A nanobody against an Ahrensiaceae transcriptional regulatory protein

The target is a transcriptional regulatory protein from Ahrensiaceae, possibly a single domain of it. Its sequence is: MSKVAERKARLHEQLIEAAETRIEAHSVGRLHARDLAADVGCSIGTIYNLFDDLDALILHVSFRTLKRIDTVMAESIADTGETEPLAHMVTLGRTYCDFAVTNRNLWGALFEHALPADYPLPGWVLEGQLSLFRHIEKPLTHYMKGSDPMLVGRTARSLFSMVHGMVSLSLERRVSGVNLDMLNEQTEFMIRTFVKGLEAS

The site is a mostly helical surface that mixes hydrophobic and charged side chains. The binder is a nanobody, numbered sequentially and not by an antibody scheme, and it starts as: DVQLVESGGGLVQPGGSLRLSCAASESVSDWFYPAWYRQGPGEQRELVAVILYDGIILYADSVKGRFTISRDNAKNMVYLLMSNLRPEDTAVYYCNRDFEDPWGQGTQVTVSS

Computed backbone of the complex, before any changes:
Amino acid sequence: MSKVAERKARLHEQLIEAAETRIEAHSVGRLHARDLAADVGCSIGTIYNLFDDLDALILHVSFRTLKRIDTVMAESIADTGETEPLAHMVTLGRTYCDFAVTNRNLWGALFEHALPADYPLPGWVLEGQLSLFRHIEKPLTHYMKGSDPMLVGRTARSLFSMVHGMVSLSLERRVSGVNLDMLNEQTEFMIRTFVKGLEAS
Amino acid sequence: DVQLVESGGGLVQPGGSLRLSCAASESVSDWFYPAWYRQGPGEQRELVAVILYDGIILYADSVKGRFTISRDNAKNMVYLLMSNLRPEDTAVYYCNRDFEDPWGQGTQVTVSS
């Protein structure tokens, strides 16, 4: 690798790290190229030589956030030694809620930052998004034995959507949202009730 | 203990076509996310194409309109039809069922003039 290529790769990573730090502290809505340039010690023009636009940079940060969620979910199950499928699903739900509350600004950049409708998505983004659903699909398969994988996948997405909606409304403090201090308890209640419904089917 | 065997790679000129095949020791009809990945020199493995739970197919933008993933349950095979190949498609190609171990050895695709 040439010295020029090494410098570009280093700047690319430094810009992603600087953007992540800024988003974590101040939210994605306050991210400005001039501040990033100052943080890293480069020009605004250098940023746009490395990234097509600010959304491309934000997408890289969002991918790192996806990887953090994946890691925290995997660790939460490993740390508890959780083998019972319902308790496993409850642990995943509580872990997601805790992540969103603790990392509100990074979570918001991932799930609430609007991209243009036709914004190109790299394969590594697609993989990251789909990999999170495997965490839900695995324990869910226990309760849906013999079911078409397509029904399991749809059910996993429905369950995620319900939990995500509760988290999102609670974080925005909407009248329709559950109070933040009850979020974990209501998430657990909803998951247990949902699974009870699957068993009755 | 699932075994995956990719085949169909080779050396091809730009604009050419190849069909990759994926054989598995288990039924591919049970796969959640029949998928193809690729890994270029010094790069991380990247998702190229996937069949979703409801039959919708997603492609990475870099291959949209040129690549087609399919699953043939009767032959127990997953395929990747690649057309209008470009030098940047040079990579080792892997199939997978759900983004996790096990991985096969892959099949090399090299596009050069």

All structures and outcomes here come from computation, and none from experiment.

In the starting model, Phe32 and Tyr33 of the binder's CDR1 loop meet the target around Glu137. In CDR2, Val50 and Leu52 rest on target Leu130, while Tyr53 lies along the helix bearing target Met150 and Arg157. In CDR3, Phe99 also reaches target Leu130, and Glu100 pairs with target Lys138. Framework residues Tyr37, Leu47 and Asp61 meet the target between Pro120 and Glu127. Each variant is made from the best design so far, the incumbent, and compared with it.

Variant 1 combines the swaps Tyr33Gly and Tyr53Trp. Tyr33 hydrogen-bonds to target Glu137 and Arg157, and Tyr53 lies against target Met150, Gly153, Arg154 and Arg157. Predicted binding is far weaker, and no reliable pose emerges. Glycine cannot make the side-chain hydrogen bonds and tryptophan may be too bulky, but the two effects cannot be separated.

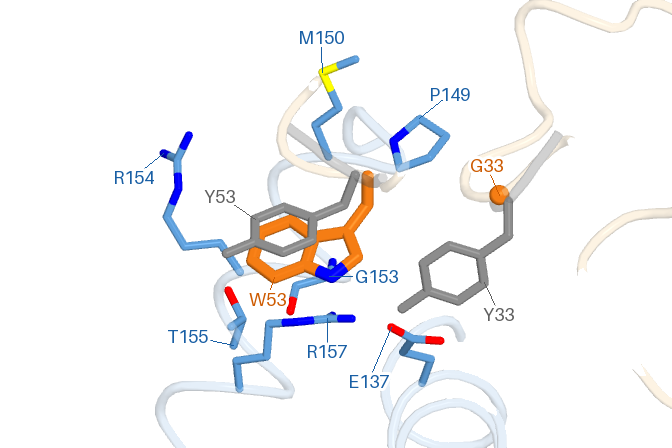
Tyr33Gly and Tyr53Trp are laid onto the earlier pose, with old side chains gray, new ones orange and target residues, including Glu137, Met150 and Arg157, blue. In every panel, a dashed line is a polar contact in that particular model; the text goes by what most predictions agree on, which may be fewer bonds.

Variant 2 is Asp98Trp in CDR3, where the aspartate only grazes target Arg134. It ranks lower than the incumbent, and its placement on the target is uncertain. A large neutral ring probably suits the arginine's surroundings less well than a small acid does.

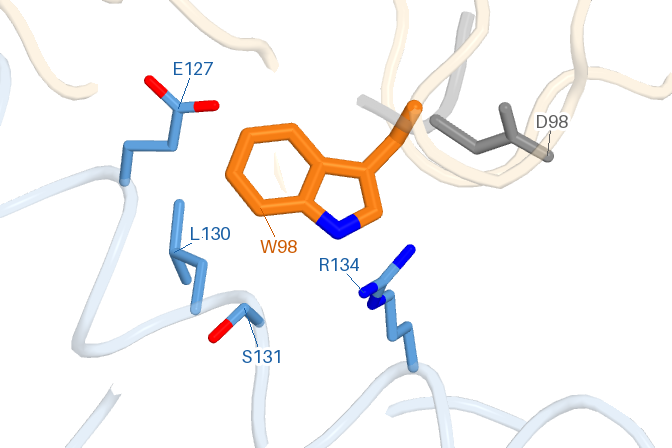
Asp98Trp is shown with target Glu127, Leu130, Ser131 and Arg134.

Variant 3 pairs Tyr53Gln with Asp98Glu, changing the ring that lies over target Gly153 and the acid near target Arg134. The pair is predicted to be very harmful, leaving no dependable model of the complex. Glutamine gives up a flat packing surface, while glutamate keeps the charge but carries it farther out. Either could be responsible.

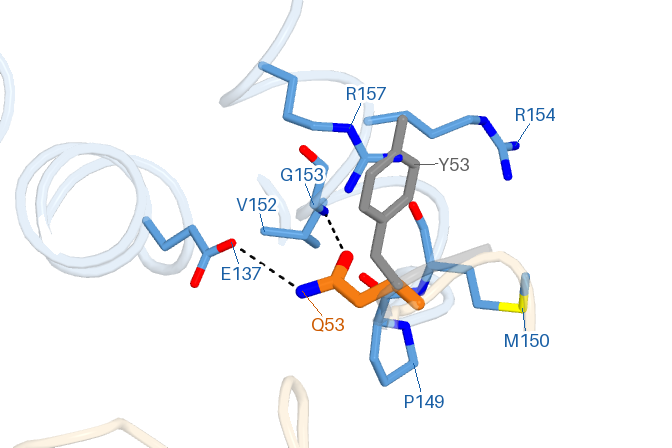
Tyr53Gln appears among target Met150, Gly153, Arg154 and Arg157.

Variant 4 carries Phe32Gly and Leu58Phe. Phe32 sits against target Glu137, Pro149 and Val152, and Leu58 in CDR2 just brushes target Leu126. This variant is predicted to bind worse and has no clear pose. Stripping the ring from position 32 plausibly uncovers a hydrophobic patch, although added bulk at 58 may also count.

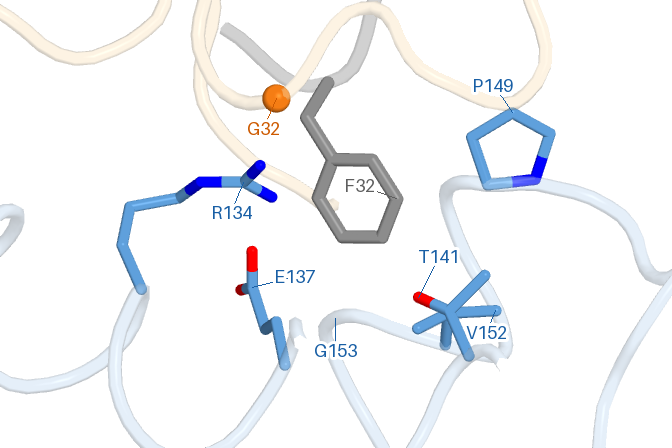
Phe32Gly is shown beside target Glu137, Pro149 and Val152.

Variant 5 is Asp98Tyr alone, again replacing the acid at the edge of target Arg134. It ranks far lower, with no trustworthy contacts to inspect. As with tryptophan, lost charge or added bulk is a likely cause. The starting design remains the incumbent.

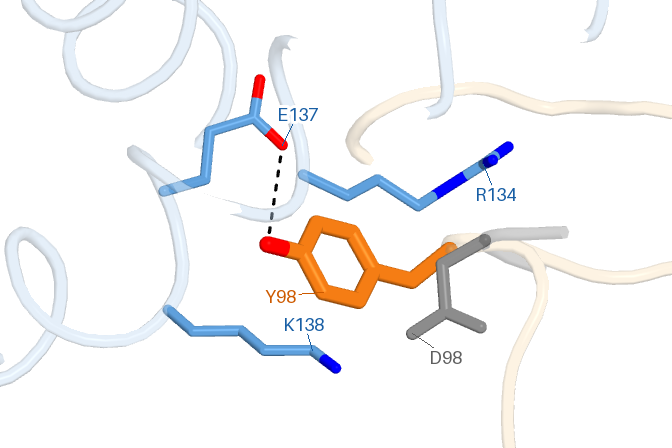
Asp98Tyr is shown with target Arg134, Glu137 and Lys138.

Variant 6 is Gly55Lys in CDR2, where glycine makes only glancing contact with target Met150. The modelled interface improves, and this becomes the incumbent. The lysine lies against Met150, while binder Phe99 loses its contact with target Arg134. The gain may come from the hydrocarbon part of lysine, which can cover a methionine while leaving its charge in water.

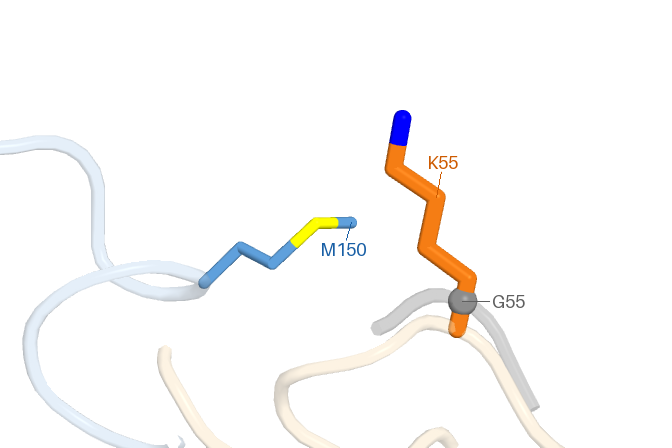
Gly55Lys is shown next to target Met150.

Variant 7 is Ile57Leu, at a CDR2 position with no persistent target contact. Predicted binding is stronger, so Leu57 is carried forward with Lys55. Leucine makes no lasting contact either, and the contacts do not explain the gain. An effect on the loop's shape is one possibility.

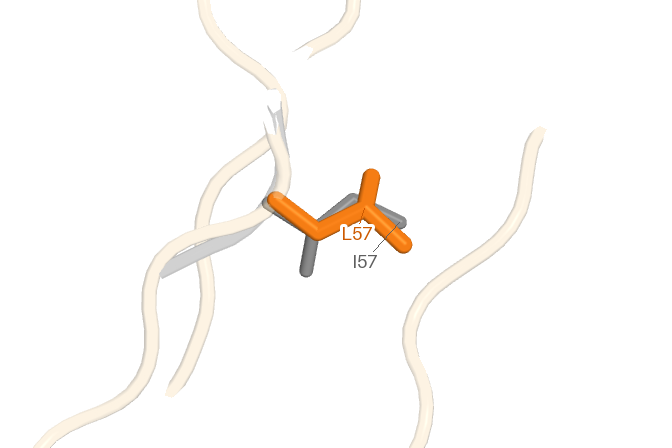
Ile57Leu is shown with no target residue close enough to draw.

Variant 8 is Tyr59Leu, at the end of CDR2, where tyrosine only skims target Leu126. The swap is predicted to be very harmful, and the pose becomes unreliable. So light a contact hardly accounts for the loss. The ring may instead support the nanobody's own structure beside the binding face.

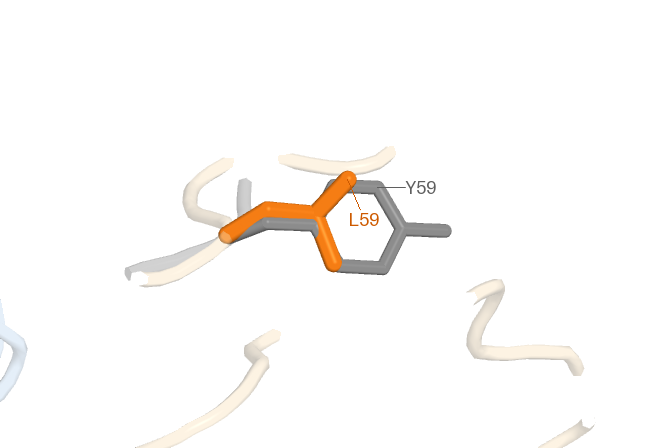
Tyr59Leu is laid onto the earlier pose, with no target residue near enough to draw.

Variant 9 is Ile56Ser, changing another CDR2 residue that has no regular contact with the target. It ranks lower. Serine also stays out of the interface, so any explanation is indirect, perhaps a loss of hydrophobic support within the loop.

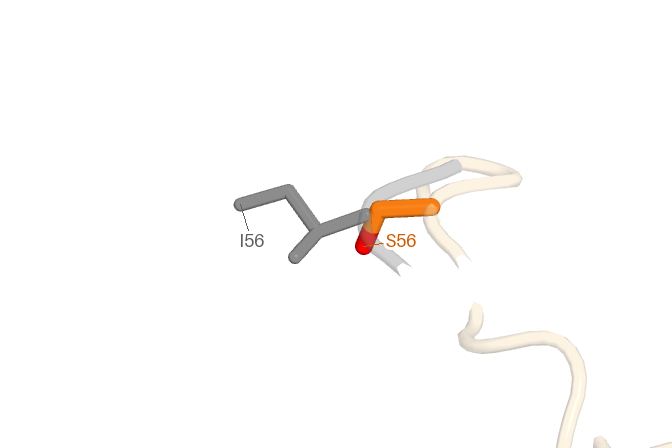
Ile56Ser appears with no target residue in drawing range.

Variant 10 tries Asp98Tyr on the incumbent carrying Lys55 and Leu57, in which Asp98 presses against target Arg134 and forms a salt bridge with it. Predicted binding is again far weaker, with no settled pose. Tyrosine cannot replace that charge pair, which supports the inference that this spot favors a small acid.

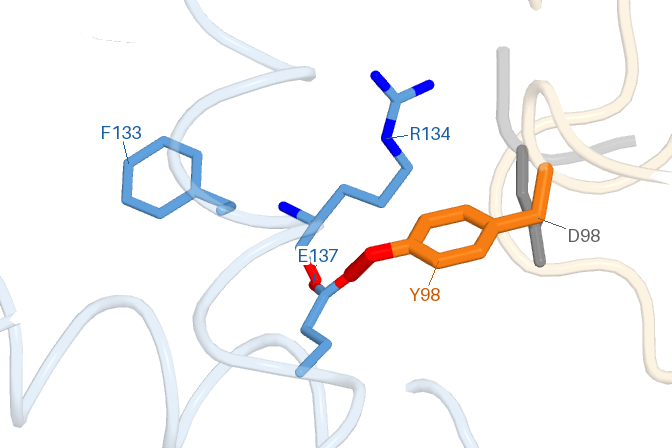
Asp98Tyr is shown with target Phe133, Arg134 and Glu137.

Variant 11 is Tyr53Phe, which removes only the hydroxyl from the ring lying on target Met150, Gly153, Arg154 and Arg157. It is predicted to bind far worse and cannot be placed with confidence. Tyr53 shows no hydrogen bond to the target, so the contacts leave the size of this loss unexplained. A polar tip may suit the nearby arginines.

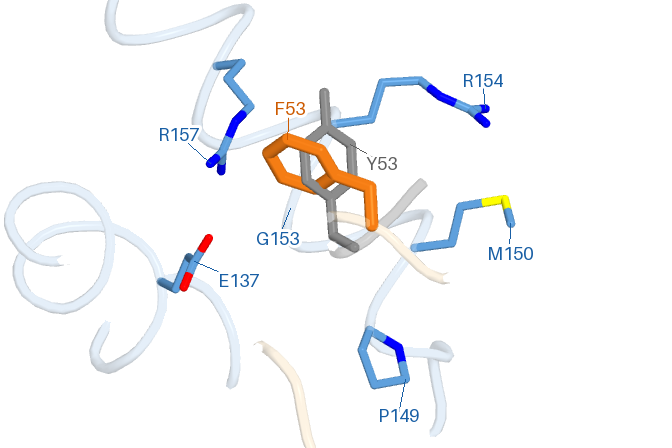
Tyr53Phe is laid onto the earlier pose beside target Met150, Gly153, Arg154 and Arg157.

Variant 12 combines Leu52Ser with Lys55Gly. Leu52 rests on target Leu130, and Lys55 on target Met150. Together the swaps are predicted to be helpful, giving a new incumbent with Ser52, Leu57 and the original Gly55. Serine scarcely reaches Leu130 and glycine has no stable contact, but binder Tyr33 gains contact with Leu130 and binder Val50 regains it. A smaller residue at 52 may let these neighbors settle closer, though neither swap is tested alone here. Evidently the lysine's contact with Met150 is dispensable in this setting.

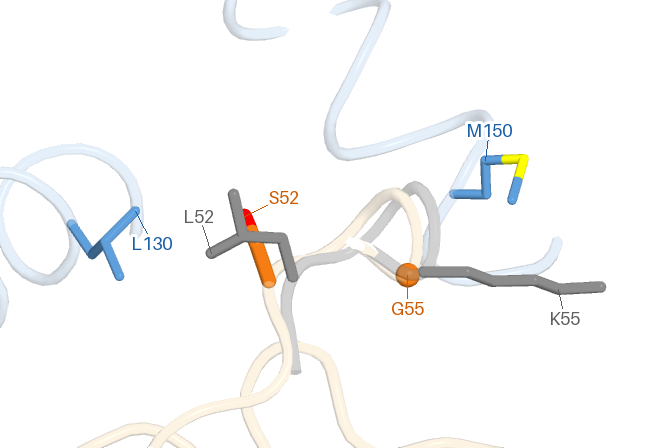
Leu52Ser and Lys55Gly are shown with target Leu130 and Met150.

Variant 13 carries Phe32Leu and Ser52Ile. In the incumbent, Phe32 contacts target Arg134, Glu137, Pro149 and Val152, and Ser52 lightly touches target Leu130. The variant ranks far lower and yields no convincing pose. Leucine may fill the ring's place poorly, or the branched isoleucine may crowd the residues around Leu130.

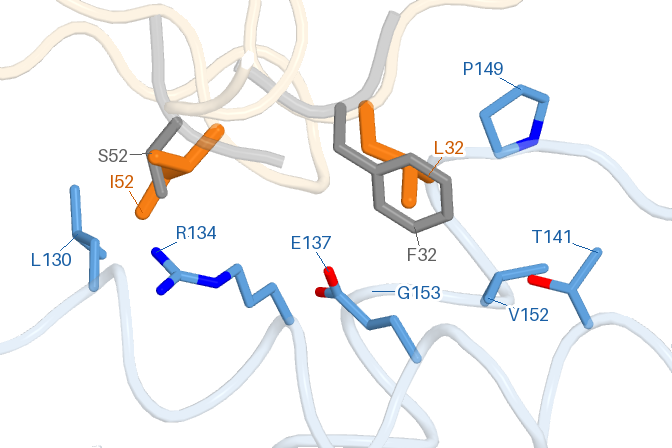
Phe32Leu and Ser52Ile are shown with target Leu130, Arg134, Glu137, Pro149 and Val152.

Variant 14 pairs Ser29Ile in CDR1 with Ser52Gln. The two serines graze target Pro149 and Leu130, respectively. Predicted binding is about the same, and the incumbent stays. Ile29 still only brushes Pro149, whereas Gln52 packs against Leu130 without a net gain. Unless the swaps offset each other, position 52 tolerates a longer polar side chain, so small size is not the whole story.

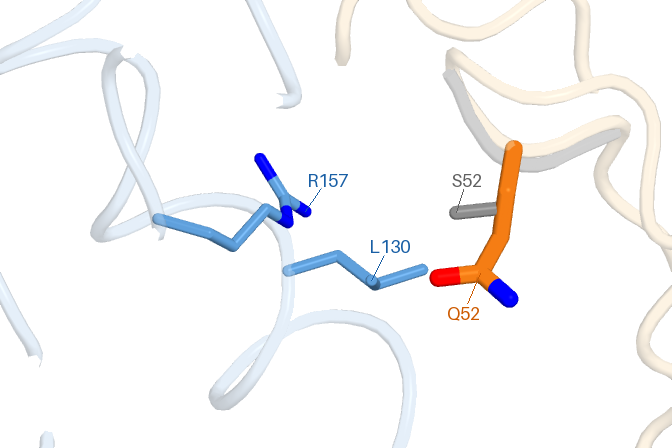
Ser52Gln is shown with target Leu130 and Arg157.

Variant 15 is Phe32His, changing only the ring that meets target Arg134, Glu137, Pro149 and Val152. The modelled interface deteriorates sharply. Histidine holds no steady contact, and binder Tyr33 loses its hydrogen bond to target Arg157. Binder Tyr53 trades target Met150 and Arg154 for Glu137 and Val152, while framework Glu46 gains a hydrogen bond to the backbone of target Gly123. The smaller, more polar ring seems unable to hold this patch, letting the surrounding contacts shift.

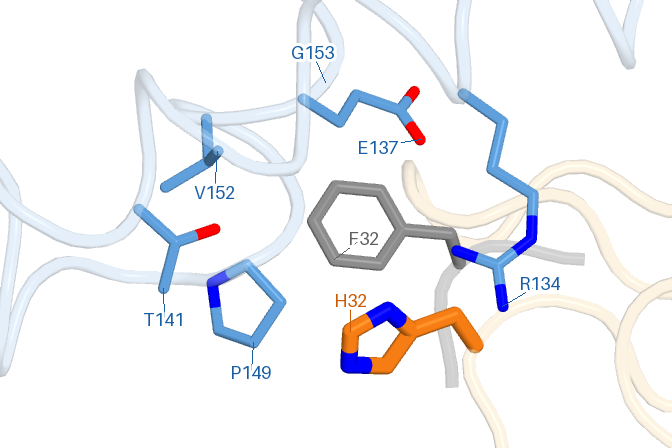
Phe32His is shown among target Arg134, Glu137, Pro149 and Val152.

The best design overall is variant 12, which differs from the start by Leu52Ser and Ile57Leu. It ranks far higher than the starting design, and its interface is predicted with confidence. Its sequence is: DVQLVESGGGLVQPGGSLRLSCAASESVSDWFYPAWYRQGPGEQRELVAVISYDGILLYADSVKGRFTISRDNAKNMVYLLMSNLRPEDTAVYYCNRDFEDPWGQGTQVTVSS

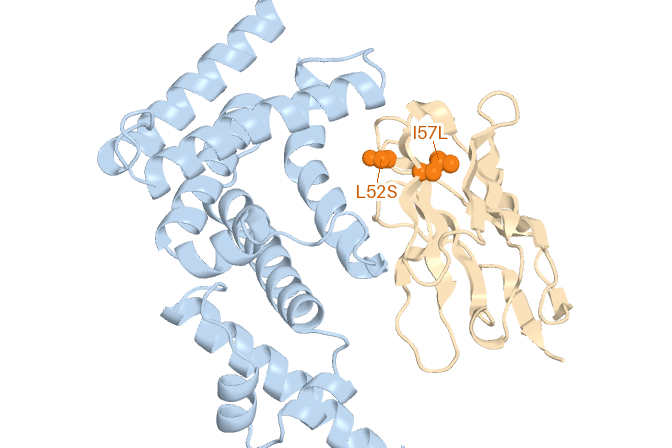
The whole final complex has the target in pale blue and the binder in pale orange, with the side chains from Leu52Ser and Ile57Leu as orange spheres.

The predictions favor a binder that lays aromatic rings across this site. Binder position 32 does best with phenylalanine against target Pro149 and Val152. Tyrosine at 33 covers target Leu130 and hydrogen-bonds to Glu137 and Arg157, and tyrosine at 53, hydroxyl included, suits the helix around target Gly153. Acids complement the basic patch, with binder Asp98 pairing with target Arg134 and binder Glu100 with both Arg134 and Lys138. The binder's Tyr37, Leu47, Val50, Asp61 and Phe99 complete the interface from target Pro120 to Ser131, though they, like Glu100, are never varied.

In CDR2, the predictions favor leucine at 57, isoleucine at 56 and tyrosine at 59, despite little or no target contact, along with a polar residue at 52 in the company of Gly55. They argue against aromatic bulk at 98, histidine at 32 and phenylalanine at 53, and every variant that replaces Phe32, Tyr33, Tyr53 or Asp98, alone or in combination, is predicted to bind worse.